The binder, a 118-residue nanobody, covered a patch on a Bifidobacteriaceae toxin made up of a short helix near the N terminus, exposed strand residues and two loops. One loop was rich in charged residues, and the other set a pair of arginines close to a phenylalanine. All structures and binding effects described here were computed rather than measured.

Target sequence: MDQYEEPIILPSALKHGVSENDILHAYRESRGPVYVNYDRDPPTIMYVGPGVSGAVWYEIGTARRRGFPQELIVHAMKARKGYLEKEGLK

Starting nanobody: QVQLVESGGGLVQAGGSLRLSCVVSGSVFTILIMGWYRQAPGKQRELVAAIVSSGKIHYVDSVKGRFTISKDNAKKTVYLQMNSLKPEDTADYFCNLLIDRGGVESVWGQGTQVTVSS

Numbering ran sequentially along each chain and followed no antibody convention. At the start, the binder's CDR1 lay against target L10, P11, S12 and L72, while CDR2 and the adjoining framework surrounded target F68. Framework side chains hydrogen-bonded to target R65 and R66, and CDR3 reached target K15, D41 and V74. Each variant was built on the best design so far, the incumbent, and compared with it.

## Variant 1: G102A

The predicted effect of G102A on binding was null. In CDR3, glycine had only grazed target R40, whereas the alanine's backbone hydrogen-bonded to it. Binder I33 meanwhile lost contact with target L10, and the two changes may have offset each other. The starting design remained the incumbent.

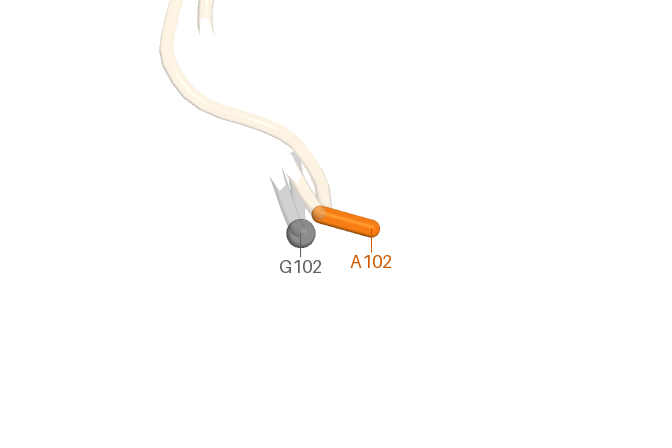
G102A is shown with no target residue near enough to draw; close-ups color the old side chain gray, the new one orange and target residues blue. The close-ups each come from a single predicted structure, whose polar contacts are dashed; the description keeps to bonds found in a majority of the models.

## Variant 2: I33P

Against the incumbent, I33P lost on predicted affinity. The CDR1 isoleucine had rested on target L10 and L72. In a shifted pose, proline met target I8 and F68 and made a backbone hydrogen bond to R65, while binder L32 left the target helix. Proline's constrained backbone may have reshaped the loop, and the swap was dropped.

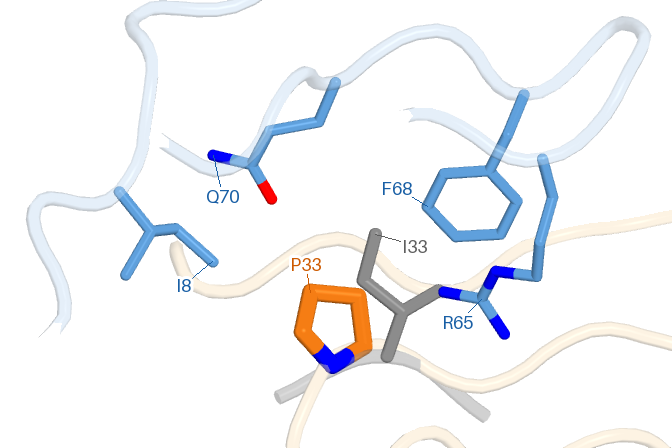
I33P is shown with target I8, R65, F68 and Q70, the old binder overlaid on the new pose.

## Variant 3: I33A

With I33A introduced, the computed verdict was no change. Alanine gave up target L10 and L72 and touched R65, while binder V52 picked up L10 and binder L32 lost P11 and S12. The large hydrophobic side chain therefore appeared dispensable, but the incumbent stayed.

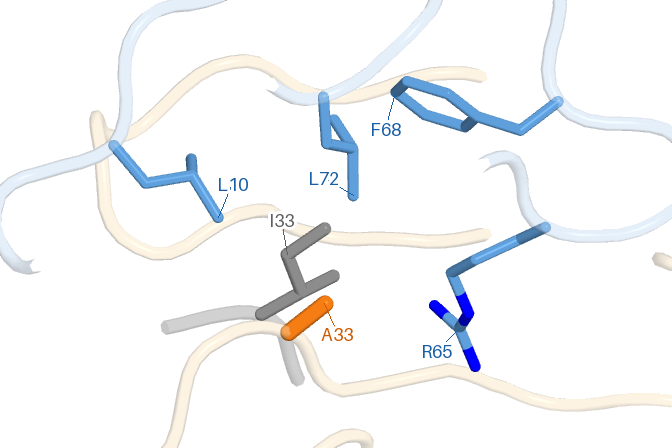
I33A is shown with target L10, R65, F68 and L72.

## Variant 4: L32E

In a word, the prediction for L32E was better. Glutamate kept this CDR1 position's contacts with target L10, P11 and S12 and added a hydrogen bond to the S12 backbone. Carboxylates suit the exposed amides at the start of a helix, which plausibly explained the gain. Binder Y37 and G102 also gained hydrogen bonds to target R66 and R40, respectively. The variant became the incumbent.

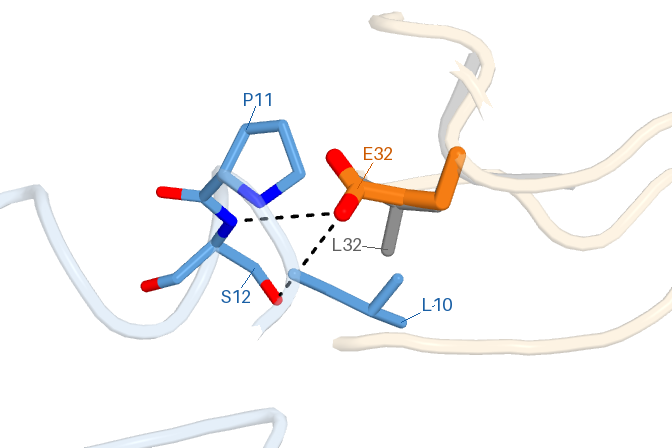
L32E is shown with target L10, P11 and S12.

## Variant 5: A50F/H58W

The modelled grip of A50F/H58W was looser than before. In CDR2, phenylalanine added target I8 to the alanine's contact with F68, while tryptophan kept the histidine's contact with P69 but lost F68. Binder L47 and V52 also lost contacts. Crowding around target F68 was a plausible cause, though the swaps were not separated. Neither was kept.

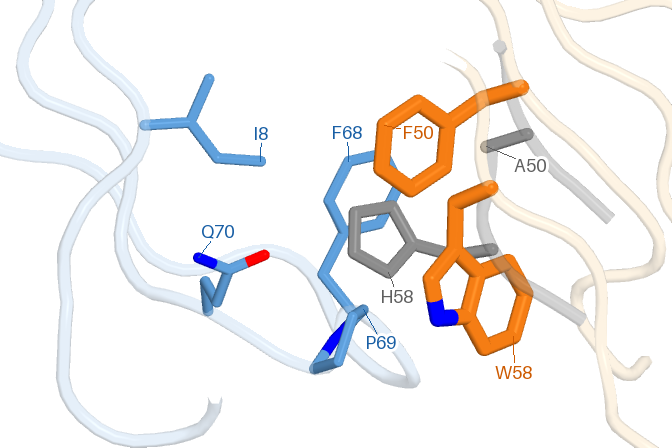
A50F/H58W is shown with target I8, F68, P69 and Q70.

## Variant 6: G103D

G103D had an unfavorable predicted effect on binding. Aspartate formed a salt bridge with target R40, which the CDR3 glycine had hardly reached. However, R40 lost its hydrogen bond to binder G102 and its salt bridge with binder E105. The new charge apparently displaced existing partners, and it was not retained.

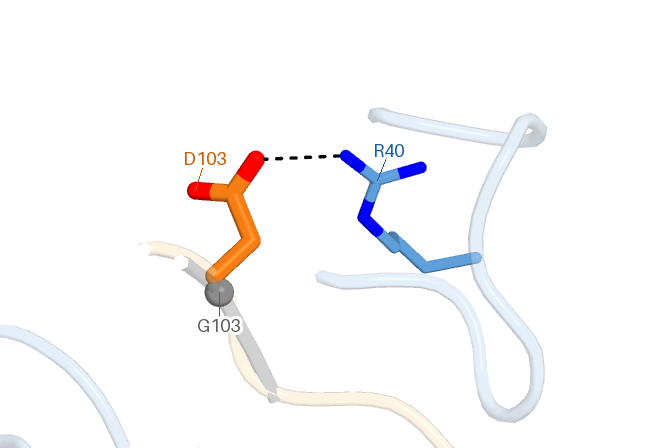
G103D is shown with target R40.

## Variant 7: E105R

E105R fell behind the incumbent on computed affinity. The CDR3 glutamate had formed a salt bridge with target R40. Arginine hydrogen-bonded to the backbone of target D39 but put a positive charge beside R40, and repulsion probably outweighed the new bond. The incumbent was unchanged.

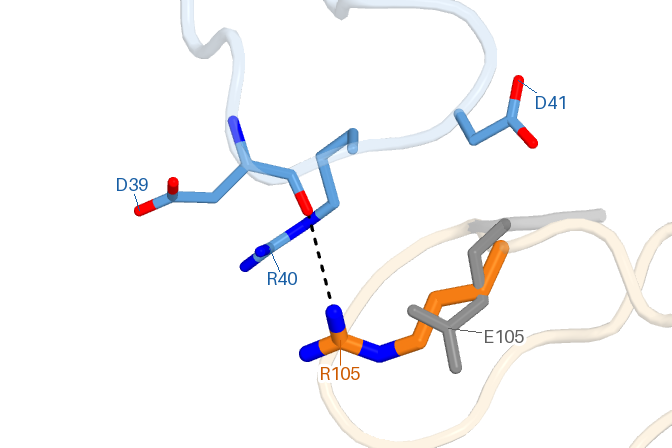
E105R is shown with target D39, R40 and D41.

## Variant 8: L98M/V104L

When L98M/V104L was introduced, the predicted result was a large impairment. In the incumbent's CDR3, L98 had lain against target P42 and R65, and V104 against target V74. The variant could not be placed reliably on the target, so contacts could not explain why these conservative swaps fared so poorly. Both were discarded.

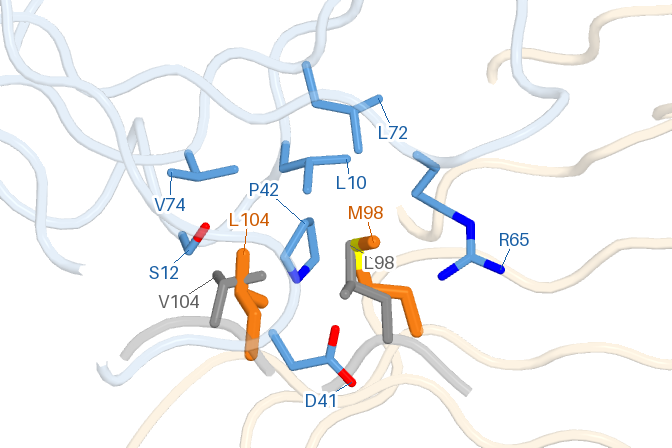
L98M/V104L is shown with target L10, S12, D41, P42, R65, L72 and V74.

## Variant 9: M34A/E105D

The one-word forecast for M34A/E105D was better. CDR1 position 34 made no stable target contact with either residue. The shorter acid at 105 gave up the salt bridge with target R40 but lay against that residue and hydrogen-bonded to the D41 backbone. Binder W108 also gained a hydrogen bond to target D41. A closer fit to this loop was plausible, although an indirect effect of M34A could not be excluded. Both swaps entered the incumbent.

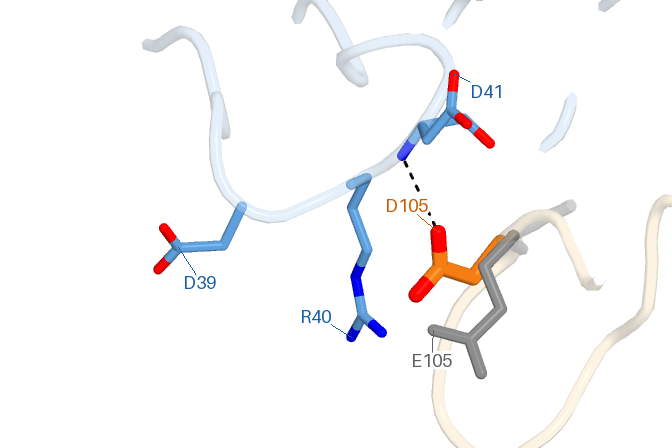
E105D is shown with target D39, R40 and D41.

## Variant 10: E32F/N96Y

The predicted hold of E32F/N96Y was far looser than the incumbent's. Phenylalanine still covered target L10, P11 and S12 but lacked the glutamate's hydrogen bonds to S12. In CDR3, tyrosine leaned on target R65, to which asparagine had hydrogen-bonded. Both swaps traded polar bonds for bulk, and either could have caused the loss. Neither was carried forward.

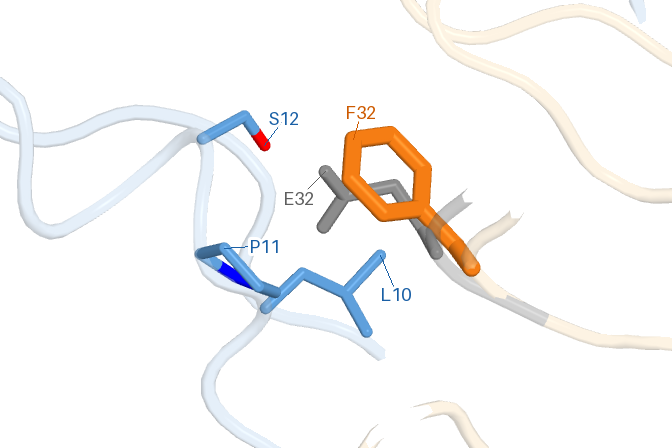
E32F is shown with target L10, P11 and S12.

## Variant 11: S53G

The computed effect of S53G on binding was unfavorable. The CDR2 serine had only brushed target P11, and glycine made no lasting contact. So small a change did not readily explain the result, although glycine may have made the loop more flexible. Serine was retained.

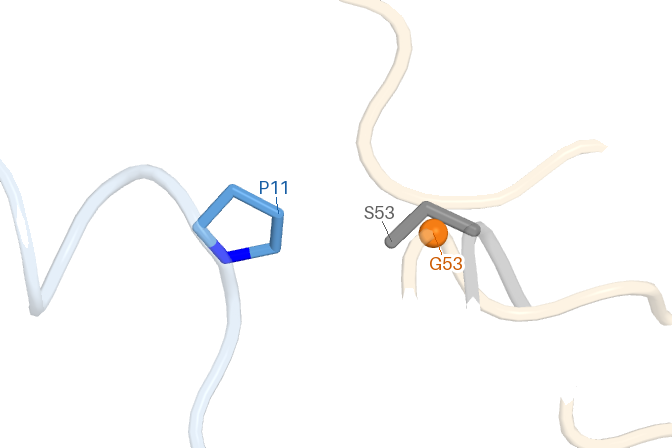
S53G is shown with target P11.

## Variant 12: D100H

Compared with the incumbent, D100H lost on modelled affinity. The CDR3 aspartate had touched target S12 and formed a salt bridge with K15. Histidine, usually uncharged, contacted both without the bridge, which probably accounted for the decline. Binder D105 gained a salt bridge with target R40, but binder W108 lost its bond to D41. The swap was dropped.

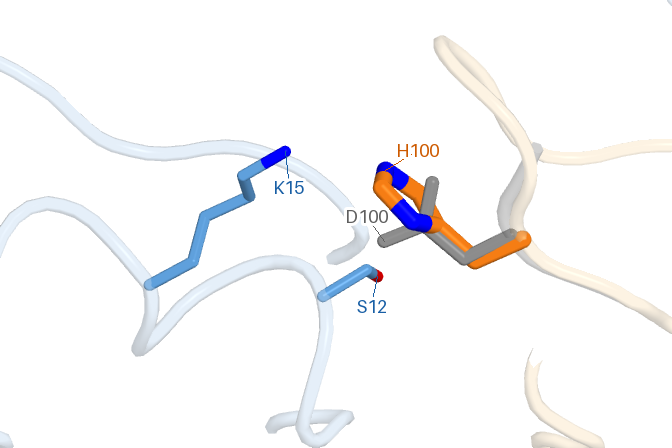
D100H is shown with target S12 and K15.

## Variant 13: V104F

For V104F, the predicted verdict was impairment. Valine had contacted target V74, and phenylalanine extended this to L10, P42, A63 and L72, while binder I33 lost target R65. The broader contact did not explain the decline, though the ring may have been too large to fit without strain. Valine stayed.

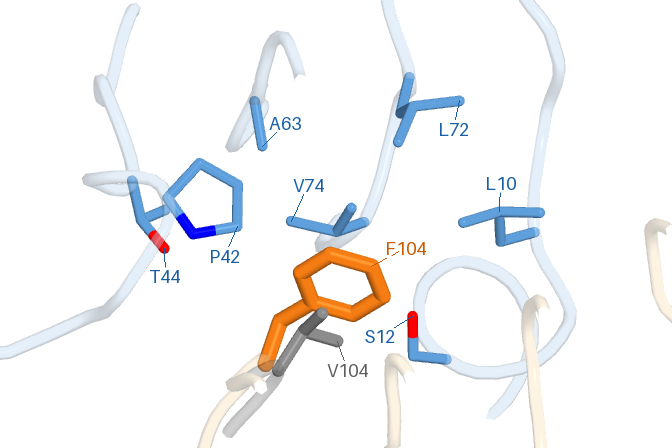
V104F is shown with target L10, S12, P42, T44, A63, L72 and V74.

## Variant 14: I33S

Put in a word, I33S was predicted to be better. Isoleucine had touched target L10, R65 and L72. Serine exchanged these contacts for a hydrogen bond to R65, and binder L98 settled against the same arginine. Since alanine had been neutral in an earlier background, the hydroxyl probably mattered more than small size alone. The variant became the incumbent.

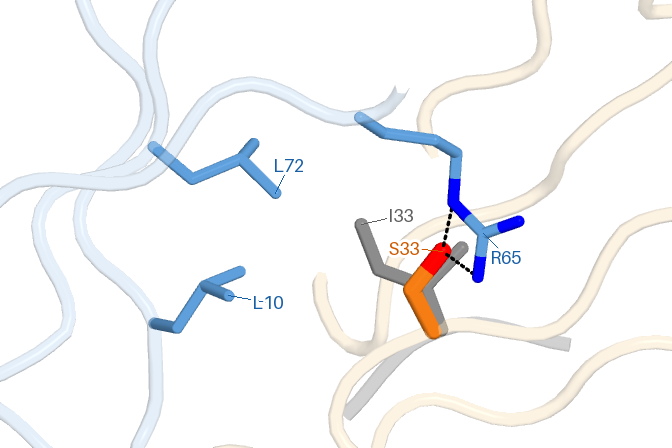
I33S is shown with target L10, R65 and L72.

## Variant 15: S106D

The computed grip of S106D was much looser than before. The CDR3 serine had hydrogen-bonded to the backbone of target D41 through both its main chain and its side chain. Aspartate kept only the main-chain bond and, though it reached P42, placed a negative charge beside D41. Binder W108 also lost its bond to that residue. Repulsion was the likely cause, and the swap was rejected.

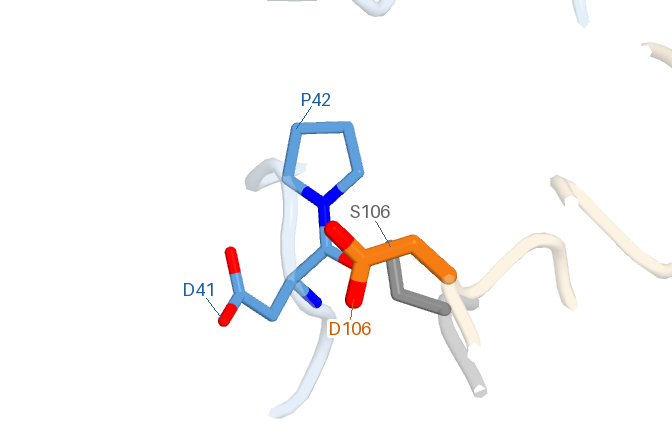
S106D is shown with target D41 and P42.

## Variant 16: G35E/D100Q

The predicted effect of G35E/D100Q was strongly unfavorable. Glutamate formed a salt bridge with target R65, which the CDR1 glycine had scarcely touched, but binder Y37 lost its bond to R65. Glutamine gave up the salt bridge with target K15 and only skimmed the helix, where binder E32 also lost contacts. The result was consistent with D100H but could not be assigned to one swap. Neither was kept.

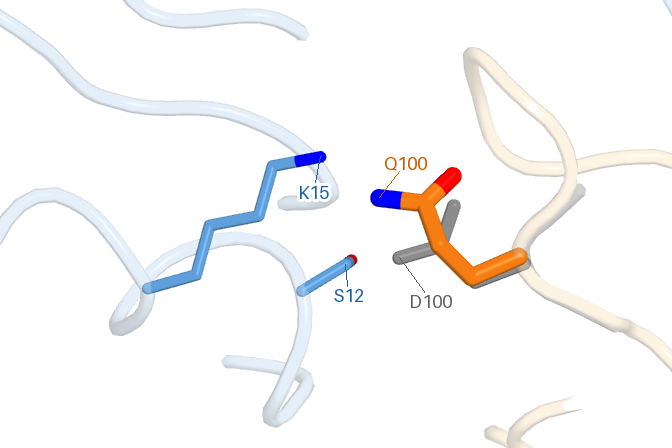
D100Q is shown with target S12 and K15.

## Variant 17: L98G

L98G trailed the incumbent by a wide margin on predicted affinity. Leucine had rested against target R65, which glycine hardly reached. Binder E32 gained a salt bridge with R65 but lost target P11 and its hydrogen bonds to S12. Removing the leucine may have opened a gap that drew E32 off the helix. The incumbent stood.

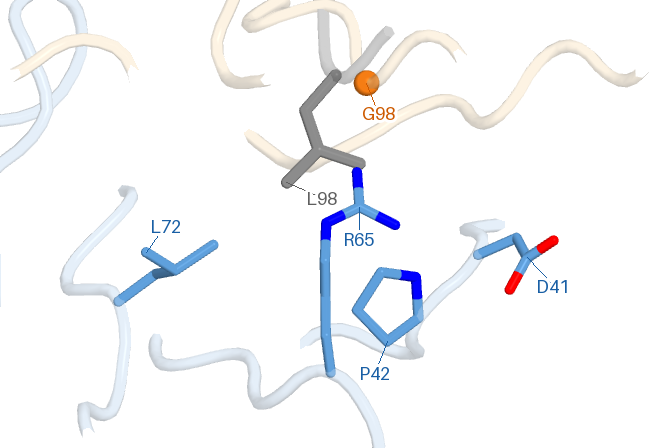
L98G is shown with target D41, P42, R65 and L72.

## Variant 18: S33R/S54L

Introducing S33R/S54L brought a severe predicted impairment. Binder S33 had hydrogen-bonded to target R65, and S54 in CDR2 had only grazed target I8. No trustworthy pose emerged, so the new contacts were unknown. A bulky positive side chain beside R65 was a plausible cause, but S54L could also have contributed. Both were discarded.

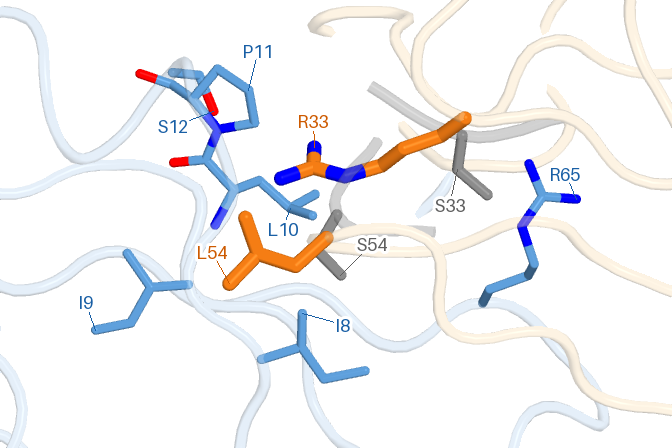
S33R/S54L is shown overlaid on the earlier design's pose, with target I8, I9, L10, P11, S12 and R65.

## Variant 19: A50Y

The prediction for A50Y was, in short, far worse. Tyrosine touched target F68 as alanine had, but binder V52 lost its contact with that ring. Together with A50F/H58W, this suggested that an aromatic residue at 50 crowded its neighbors. Alanine was retained.

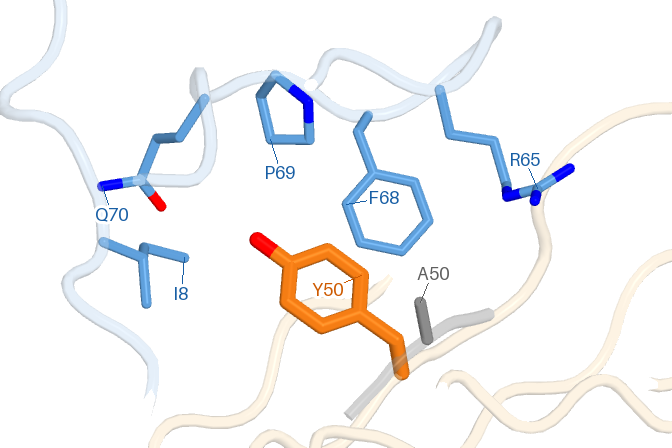
A50Y is shown with target I8, R65, F68, P69 and Q70.

## Final design and target preferences

The best design was variant 14, which carried L32E/I33S/M34A/E105D. It was predicted to bind far better than the starting nanobody, with a confidently modelled interface.

Final nanobody: QVQLVESGGGLVQAGGSLRLSCVVSGSVFTIESAGWYRQAPGKQRELVAAIVSSGKIHYVDSVKGRFTISKDNAKKTVYLQMNSLKPEDTADYFCNLLIDRGGVDSVWGQGTQVTVSS

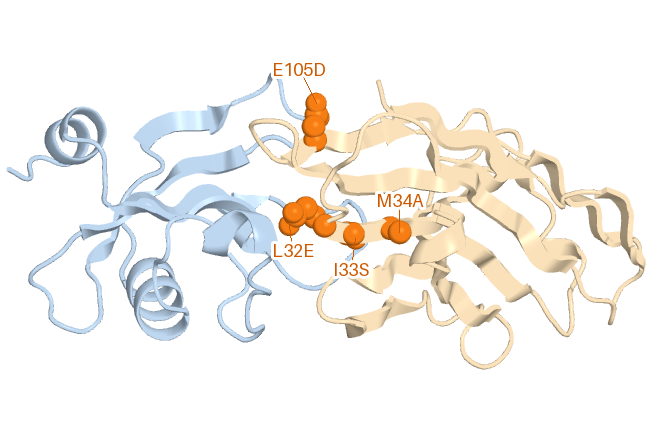
The whole final complex is shown with the target pale blue, the binder pale orange and the side chains that differ from the start as orange spheres.

At the target helix, the predictions favored acidic binder residues, with E32 hydrogen-bonding to S12 and D100 pairing with K15. They also favored serine over glycine at binder position 53, near target P11. Around target R65, they favored a small hydrogen-bonding side chain at 33 and leucine at 98, alongside the bonds from binder Y37 and N96.

At target R40 and D41, the preferred arrangement was glycine at binder position 103, an acid at 105 and a neutral serine at 106, supported by W108. The advantage of aspartate over glutamate at 105 was seen only together with M34A. The hydrophobic sites favored compact binder residues, with A50 leaving room for L47, V52 and H58 around target F68, and V104 resting on target V74.

The predictions argued against like charges beside target R40 or D41, aromatic bulk at binder positions 50 and 104, proline at 33, and removal of the side chain at 98 or the charge at 100. New salt bridges were not favored where they came at the expense of established bonds.